Designing a minibinder against a GIY-YIG domain protein

The binder covers a largely helical surface of a GIY-YIG domain-containing protein from Alphaproteobacteria, where exposed hydrophobic side chains lie among arginines and lysines. All structures and outcomes here are computed, and none has been measured.

The target sequence is MDKQSRREAIRDYKERKTRAGVYAVRCVATGDVWIAGAANVEGQKARHWFGLRMGSHTNKAIQAAWAVHGEAAMAFEIVENIEAEELTPLGLADLIKARERHWLAALGAKKAVG

The starting binder, 93 residues long, is SLLDDVTQIEGGPGLPEEFKEELIEEGLEELDEKLKKELSEEEIESLYSNHKLKGIMFFDGENPDIIIVDFYFINPDDPDDNKVVTVDVDLLN

Structure prediction before any mutation:
């Protein structure tokens, strides 16, 4: 693919807005909850589920829950959408961290990432 | 080839397939650079000796100029020793 055609494909792919937020991975069989904030929550389920299906998710507790209880017991949800408008990248990153900490405490959860 | 064992490639809905092939090639270059920067030669040898590259995932992160590529290394002899190496591919390159 030449460089001009590549840039056009990227632009078309990237036209949808990114959405910052906080998401949860849950094991409904145990009640375990894992939380992460992200600058883009789109595709996070797909990324996590791909790793879990591969048996190589970086979070060993989530991987263990998947292995013991199966994919059907695992759930993904967006717990908060974060408004990024008029924030600098640094300001957005700080807000995401603050909202992640909030939900970790509110849900008695562990981090899904990191 | 490192890609011989790859059985699953996912992510990037709406990307043309030929673009995904280019991203994999660039991602492998970034992978090599990252491993050499972060690991010793012995650690790199251990990674490739004990693992197979089985999966590749494309992910659209926060930076509009970057596609994130996850490389999934599976140890067939030790399920507790699976690894993911993540690289950024610059779309403006």
């Amino acid at each position: 693919m030449d460089k001009q055609s590549r840039r056009e494909a990227i632009r078309d792919y990237k036209e949808r807005k990114t959405r910052a937020g906080v998401y949860a991975v849950r094991c409904v069989a145990t009640g375990d909850v894992w939380i992460a904030g992200a600058a883009n929550v789109e595709g996070q389920k797909a990324r996590h589920w791909f790793g879990l299906r591969m048996g190589s998710h970086t979070n060993k507790a989530i991987q263990a829950a998947w292995a013991v209880h199966g994919e059907a017991a695992m759930a993904f949800e967006i717990v908060e959408n974060i408004e990024a408008e008029e924030l600098t990248p640094l300001g957005l990153a700080d807000l995401i961290k603050a909202r992640e900490r909030h939900w970790l405490a509110a849900l008695g959860a562990k981090k899904a990432v990191g | 080839s490192l890609l011989d064992d790859v059985t699953q490639i996912e992510g990037g809905p709406g990307l043309p397939e030929e673009f995904k092939e280019e991203l994999i090639e660039e991602g492998l270059e970034e992978l090599d650079e990252k491993l050499k920067k972060e690991l010793s030669e012995e650690e790199i040898e251990s990674l490739y000796s004990n693992h197979k590259l089985k999966g590749i995932m494309f992910f659209d992160g926060e930076n509009p100029d970057i596609i994130i590529v996850d490389f999934y290394f599976i140890n067939p002899d030790d399920p507790d020793d699976n690894k993911v190496v993540t690289v950024d591919v610059d779309l403006l390159n």

Each trial mutates the best design so far and is compared with it. Mutations are carried forward only where stated.

Does glutamine in place of Met57 leave the binder holding the target more tightly or less? Far less, the prediction says. In the binder's second strand, methionine lies against target Ala46, Arg47 and Phe50. Glutamine keeps the latter two and hydrogen bonds to the Ala46 backbone, but a polar amide is probably a poor substitute on this greasy patch.

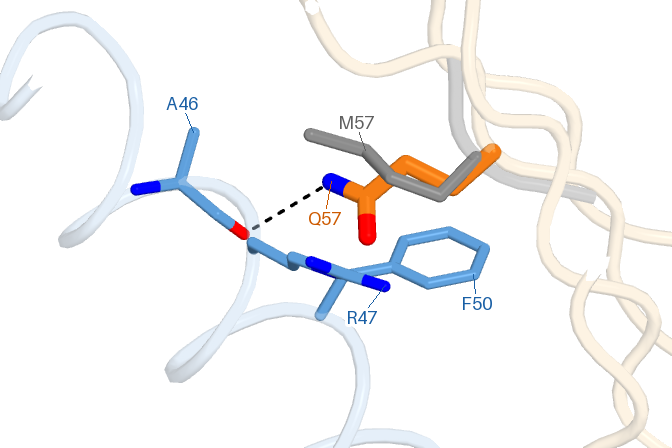
Gln57 (orange) replaces Met57 (gray) beside target Ala46, Arg47 and Phe50 (blue). Throughout, dashed lines are the polar contacts of just the one model drawn; the text counts only contacts that most of the models share.

Are leucine in place of Phe59, glutamate in place of Asp90 and serine in place of Leu92 an upgrade? No, together they are a predicted sideways move. On the second strand, leucine keeps target Gly43 and Arg47 but loses Gln44. Glu90 makes no lasting contact, and the backbone hydrogen bond from position 92 shifts from target Arg7 to Arg6. New contacts with target Asn40 and Lys14 may offset the losses.

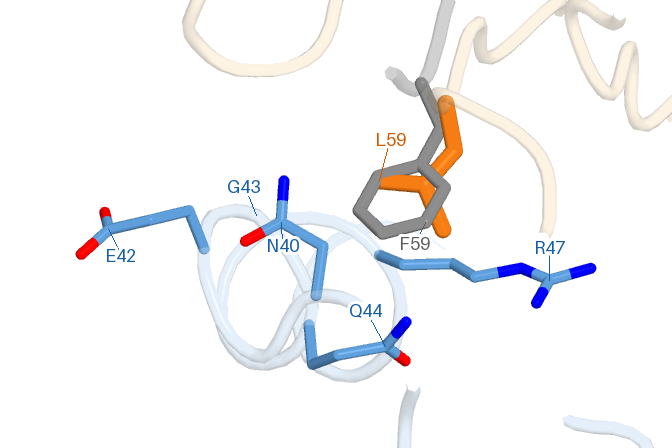
Leucine replaces Phe59 near target Gly43, Gln44 and Arg47.

Would aspartate in place of Glu62 give a better binder? No, an equivalent one is expected. The shorter loop residue still touches target Ala39 and adds a hydrogen bond to its backbone, while binder Asp60 loses its salt bridge to target Arg16. The changes may cancel.

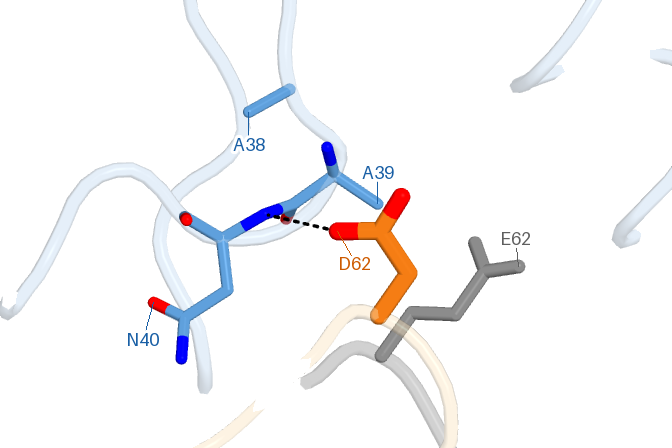
Aspartate replaces Glu62 beside target Ala39 and Asn40.

Is it fair to say that glutamate in place of Phe59 improves binding? No, predicted binding is worse. Glutamate forms a salt bridge with target Arg47 but gives up the ring's packing against Gly43, Gln44 and Arg47. Binder Asp70 also loses its bridge to that arginine, so the new charge seems merely to displace an existing partner.

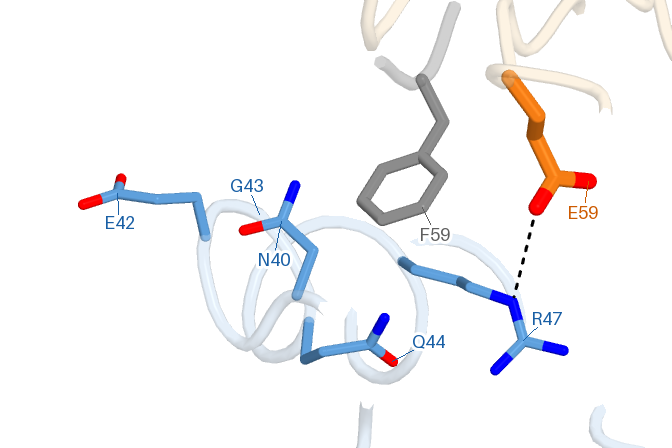
Glutamate replaces Phe59 near target Gly43, Gln44 and Arg47.

What do alanine in place of Ile56, phenylalanine in place of Asn63 and glutamate in place of Asp80 do to the complex? They are predicted to weaken it. Positions 56 and 80 only graze the target, before and after. Loop residue Phe63 keeps the backbone hydrogen bond to target Lys14 and reaches Pro89, but binder Phe59 slips off target Gly43 and Gln44. Trimming Ile56 might loosen the strand that carries Phe59, though no mutation can be singled out.

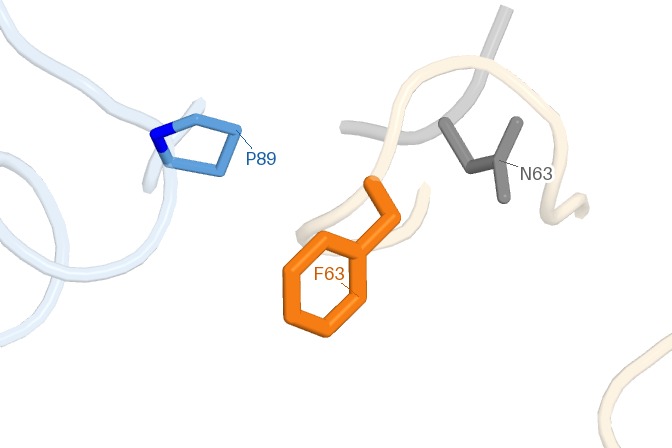
Phenylalanine replaces Asn63 beside target Pro89.

Is binding preserved with valine in place of Leu15, glycine in place of Pro16 and phenylalanine in place of Leu91? No, it is reduced in the model. In the loop before the binder's first helix, valine hardly reaches target Tyr13, and glycine loses proline's contacts with target Met1 and Ala9. Phe91 adds target Arg6 to its Ile10 contact, apparently too little to make up for a smaller, more flexible loop surface.

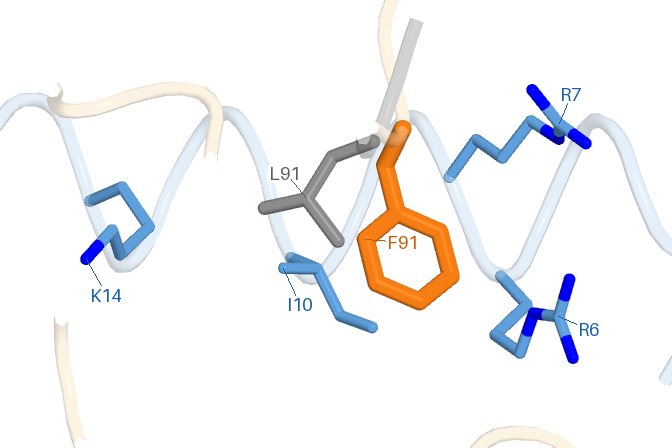
Phenylalanine replaces Leu91 near target Arg6 and Ile10.

With tyrosine in place of Phe19, histidine in place of Glu62 and arginine in place of Ile66, does the binder fare better or worse than the best design so far? Better, by prediction, and all three are carried forward. On the first helix, Tyr19 keeps target Arg6 and Ile10 but leaves Met1. His62 touches target Ala39 as glutamate did, and on the third strand Arg66 loses isoleucine's backbone hydrogen bond to target Lys14. These contacts do not explain the gain.

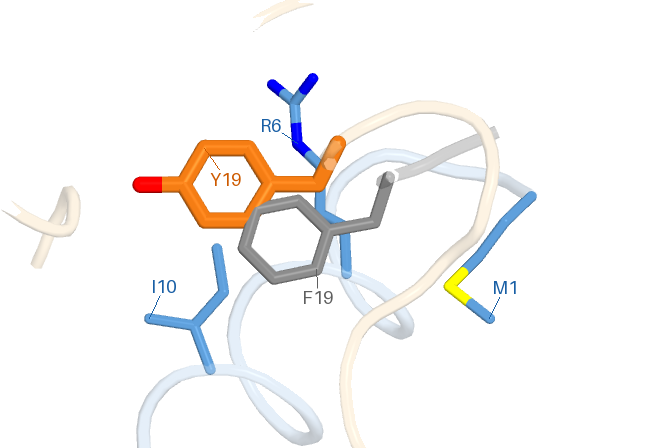
Tyrosine replaces Phe19 near target Met1, Arg6 and Ile10.

Is histidine in place of Asn82 an upgrade? No, it is a predicted downgrade. This loop asparagine nestles against target Gly55 and Ser56 and hydrogen bonds to the Gly55 backbone. Histidine keeps only Ser56, suggesting that the small amide fits the target's loop better than a ring.

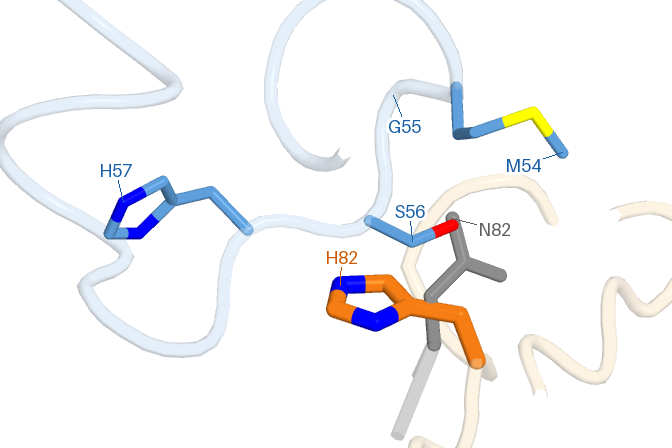
Histidine replaces Asn82 beside target Gly55 and Ser56.

Would valine in place of Pro16, methionine in place of Tyr72 and glycine in place of Leu91 give a better binder? No, a far worse one is expected, and the binder can no longer be placed reliably on the target. Pro16 had touched target Met1, Arg6 and Ala9; Tyr72 had covered Phe50, Gly51 and Met54; Leu91 had met Tyr13 and Lys14. Disturbing these separate patches together may be too much, but the blame cannot be divided.

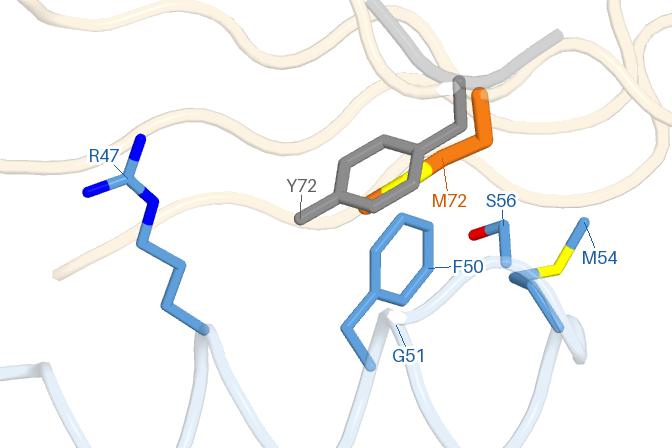
Methionine replaces Tyr72, shown with target Phe50, Gly51 and Met54.

Can we say that tryptophan in place of Tyr72 binds better? No, it is predicted to bind far worse. The larger ring on the third strand keeps target Phe50, Gly51 and Met54 and extends to Ser56 and His57. However, binder Ile74 loses target Met54, and Asp60 loses its bridge to target Arg16. The extra bulk may unsettle the surrounding fit.

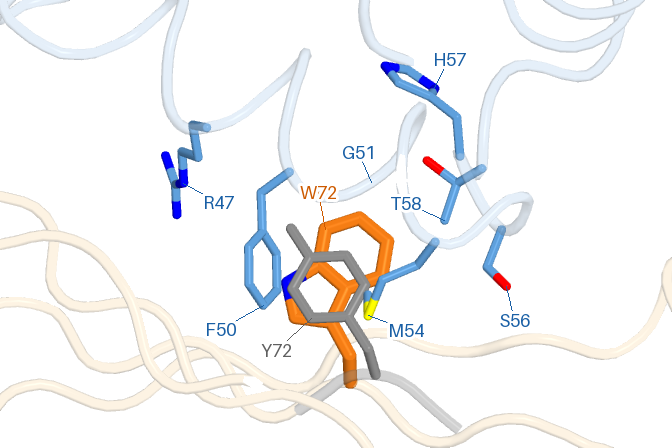
Tryptophan replaces Tyr72 among target Phe50, Gly51, Met54, Ser56 and His57.

What does proline in place of Asp60 do to the strength of the complex? Nothing notable is predicted. Proline keeps this loop against target Tyr13 but drops the salt bridge to Arg16 and the backbone hydrogen bond to Asn40. Those polar links appear dispensable, although proline's rigidity might compensate.

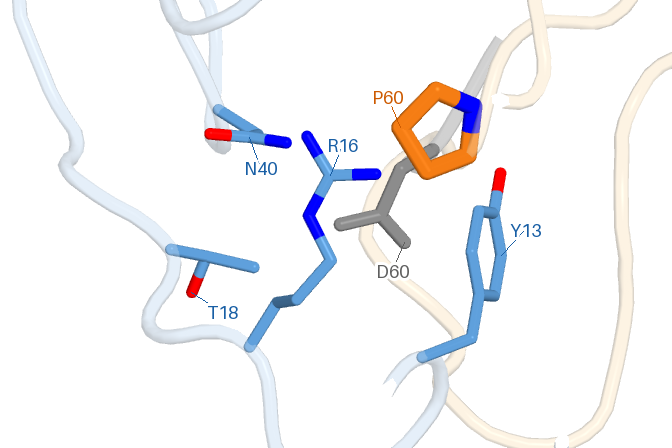
Proline replaces Asp60 near target Tyr13, Arg16 and Asn40.

Is binding preserved with isoleucine in place of Gly12, methionine in place of Leu15 and leucine in place of Phe59? No, computed binding falls sharply. Loop position 12 still only brushes target Tyr13, and Met15 rests on it as leucine did. Leu59 keeps target Arg47 but loses both Gly43 and Gln44, a plausible cause that this trial cannot isolate.

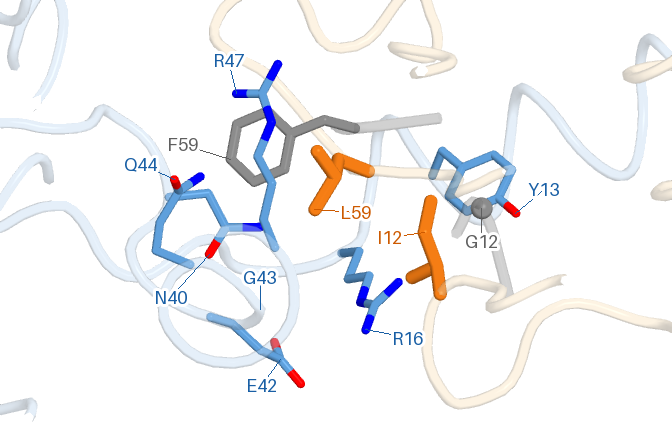
Leucine replaces Phe59 and isoleucine replaces Gly12, with target Tyr13, Gly43, Gln44 and Arg47.

Does glutamate in place of His62 leave the binder with a firmer or a looser hold on the target? Neither; modelled binding is about equal. Both residues lie against target Ala39. Since this reversal costs little, the earlier gain probably owes more to Tyr19, Arg66 or both.

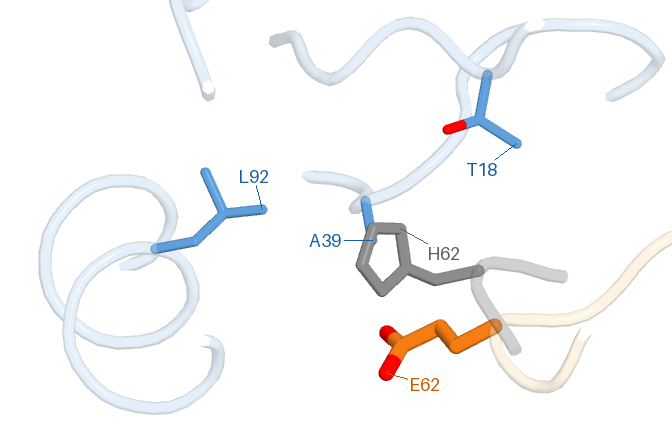
Glutamate replaces His62 near target Thr18 and Ala39.

Are leucine in place of Glu22, serine in place of Asp60 and asparagine in place of Lys83 an upgrade? No, the model calls them a downgrade. On the first helix, leucine trades a salt bridge with target Arg6 for simple packing. Ser60 keeps the backbone bond to target Asn40 but loses Tyr13 and Arg16, and Asn83 loses a faint touch on target Ser56. As proline was tolerated at 60, the lost Arg6 bridge or Tyr13 packing is a likelier cause than the lost Arg16 bridge.

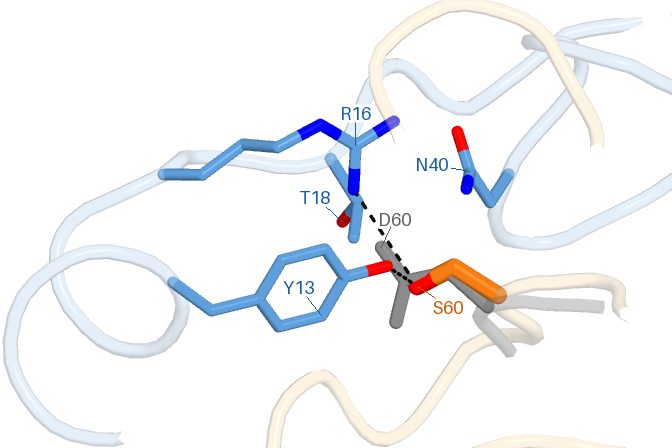
Serine replaces Asp60 near target Tyr13, Arg16 and Asn40.

Would phenylalanine in place of Ile67 give a better binder? No, a worse one is predicted. From the third strand, the ring keeps target Tyr13 and adds Ile10. Yet binder Leu91 loses Tyr13, and Pro16 moves onto it from target Met1 and Ala9, which suggests crowding.

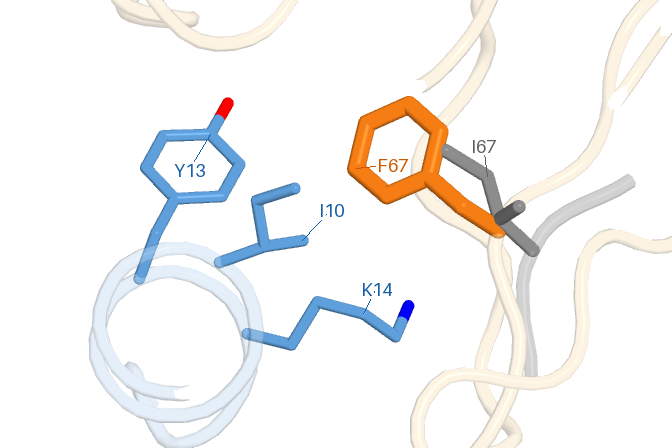
Phenylalanine replaces Ile67 beside target Ile10 and Tyr13.

Is it fair to say that aspartate in place of Lys83 binds better? Yes, predicted binding improves, and the mutation is carried forward. Either residue on this fourth strand only skims target Ser56. Elsewhere, binder Leu15 and Leu92 gain target Ile10, and Leu92 makes a backbone hydrogen bond to target Lys14. Direct contact offers no explanation, but a negative charge may suit this basic surface.

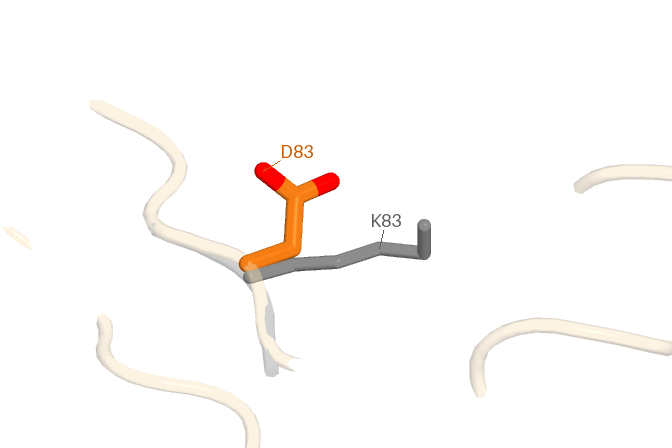
Aspartate replaces Lys83, with no target residue close enough to be drawn.

What does leucine in place of Phe59, on its own, do to the complex? It greatly weakens it in the prediction. Leucine holds target Arg47 but loses Gly43 and Gln44, which the flat ring spanned. The earlier neutral result with leucine came in a different sequence that stayed in contact with target Gly43, so the cost seems to depend on context.

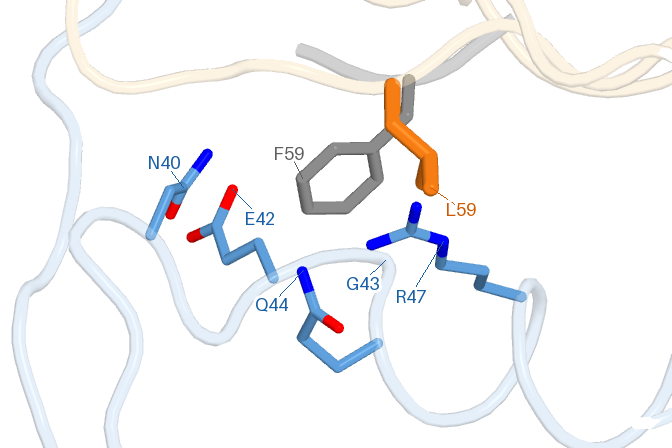
Leucine replaces Phe59 beside target Gly43, Gln44 and Arg47.

The best design overall carries Tyr19, His62, Arg66 and Asp83. It is predicted to bind far better than the start, with a confidently modelled interface.

Its sequence is SLLDDVTQIEGGPGLPEEYKEELIEEGLEELDEKLKKELSEEEIESLYSNHKLKGIMFFDGHNPDRIIVDFYFINPDDPDDNDVVTVDVDLLN

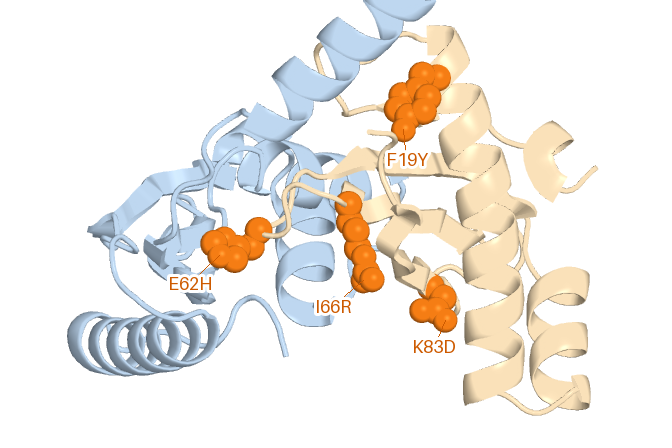
The final complex shows the target in pale blue, the binder in pale orange and the mutated side chains as orange spheres.

What does this target want from a binder? The predictions favor closely fitted packing on the helix bearing target Arg47 and Phe50, with hydrophobic methionine at binder position 57, phenylalanine at 59 and tyrosine at 72. Beside it, they favor asparagine at 82 for its bond to the target backbone. On the helix bearing target Ile10 and Tyr13, they favor compact isoleucine at 67 and, on evidence from combined mutations, Leu15, Pro16, Tyr19 and Leu91.

Binder Glu22 and Asp70 pair with target Arg6 and Arg47 in the model, and aspartate is preferred to lysine at 83. Position 62 tolerates several polar residues, and 60 accepts proline. The predictions argue against polar replacements at 57 or 59, shrinking Phe59, and larger side chains at 67, 72 or 82, even when these bring new contacts.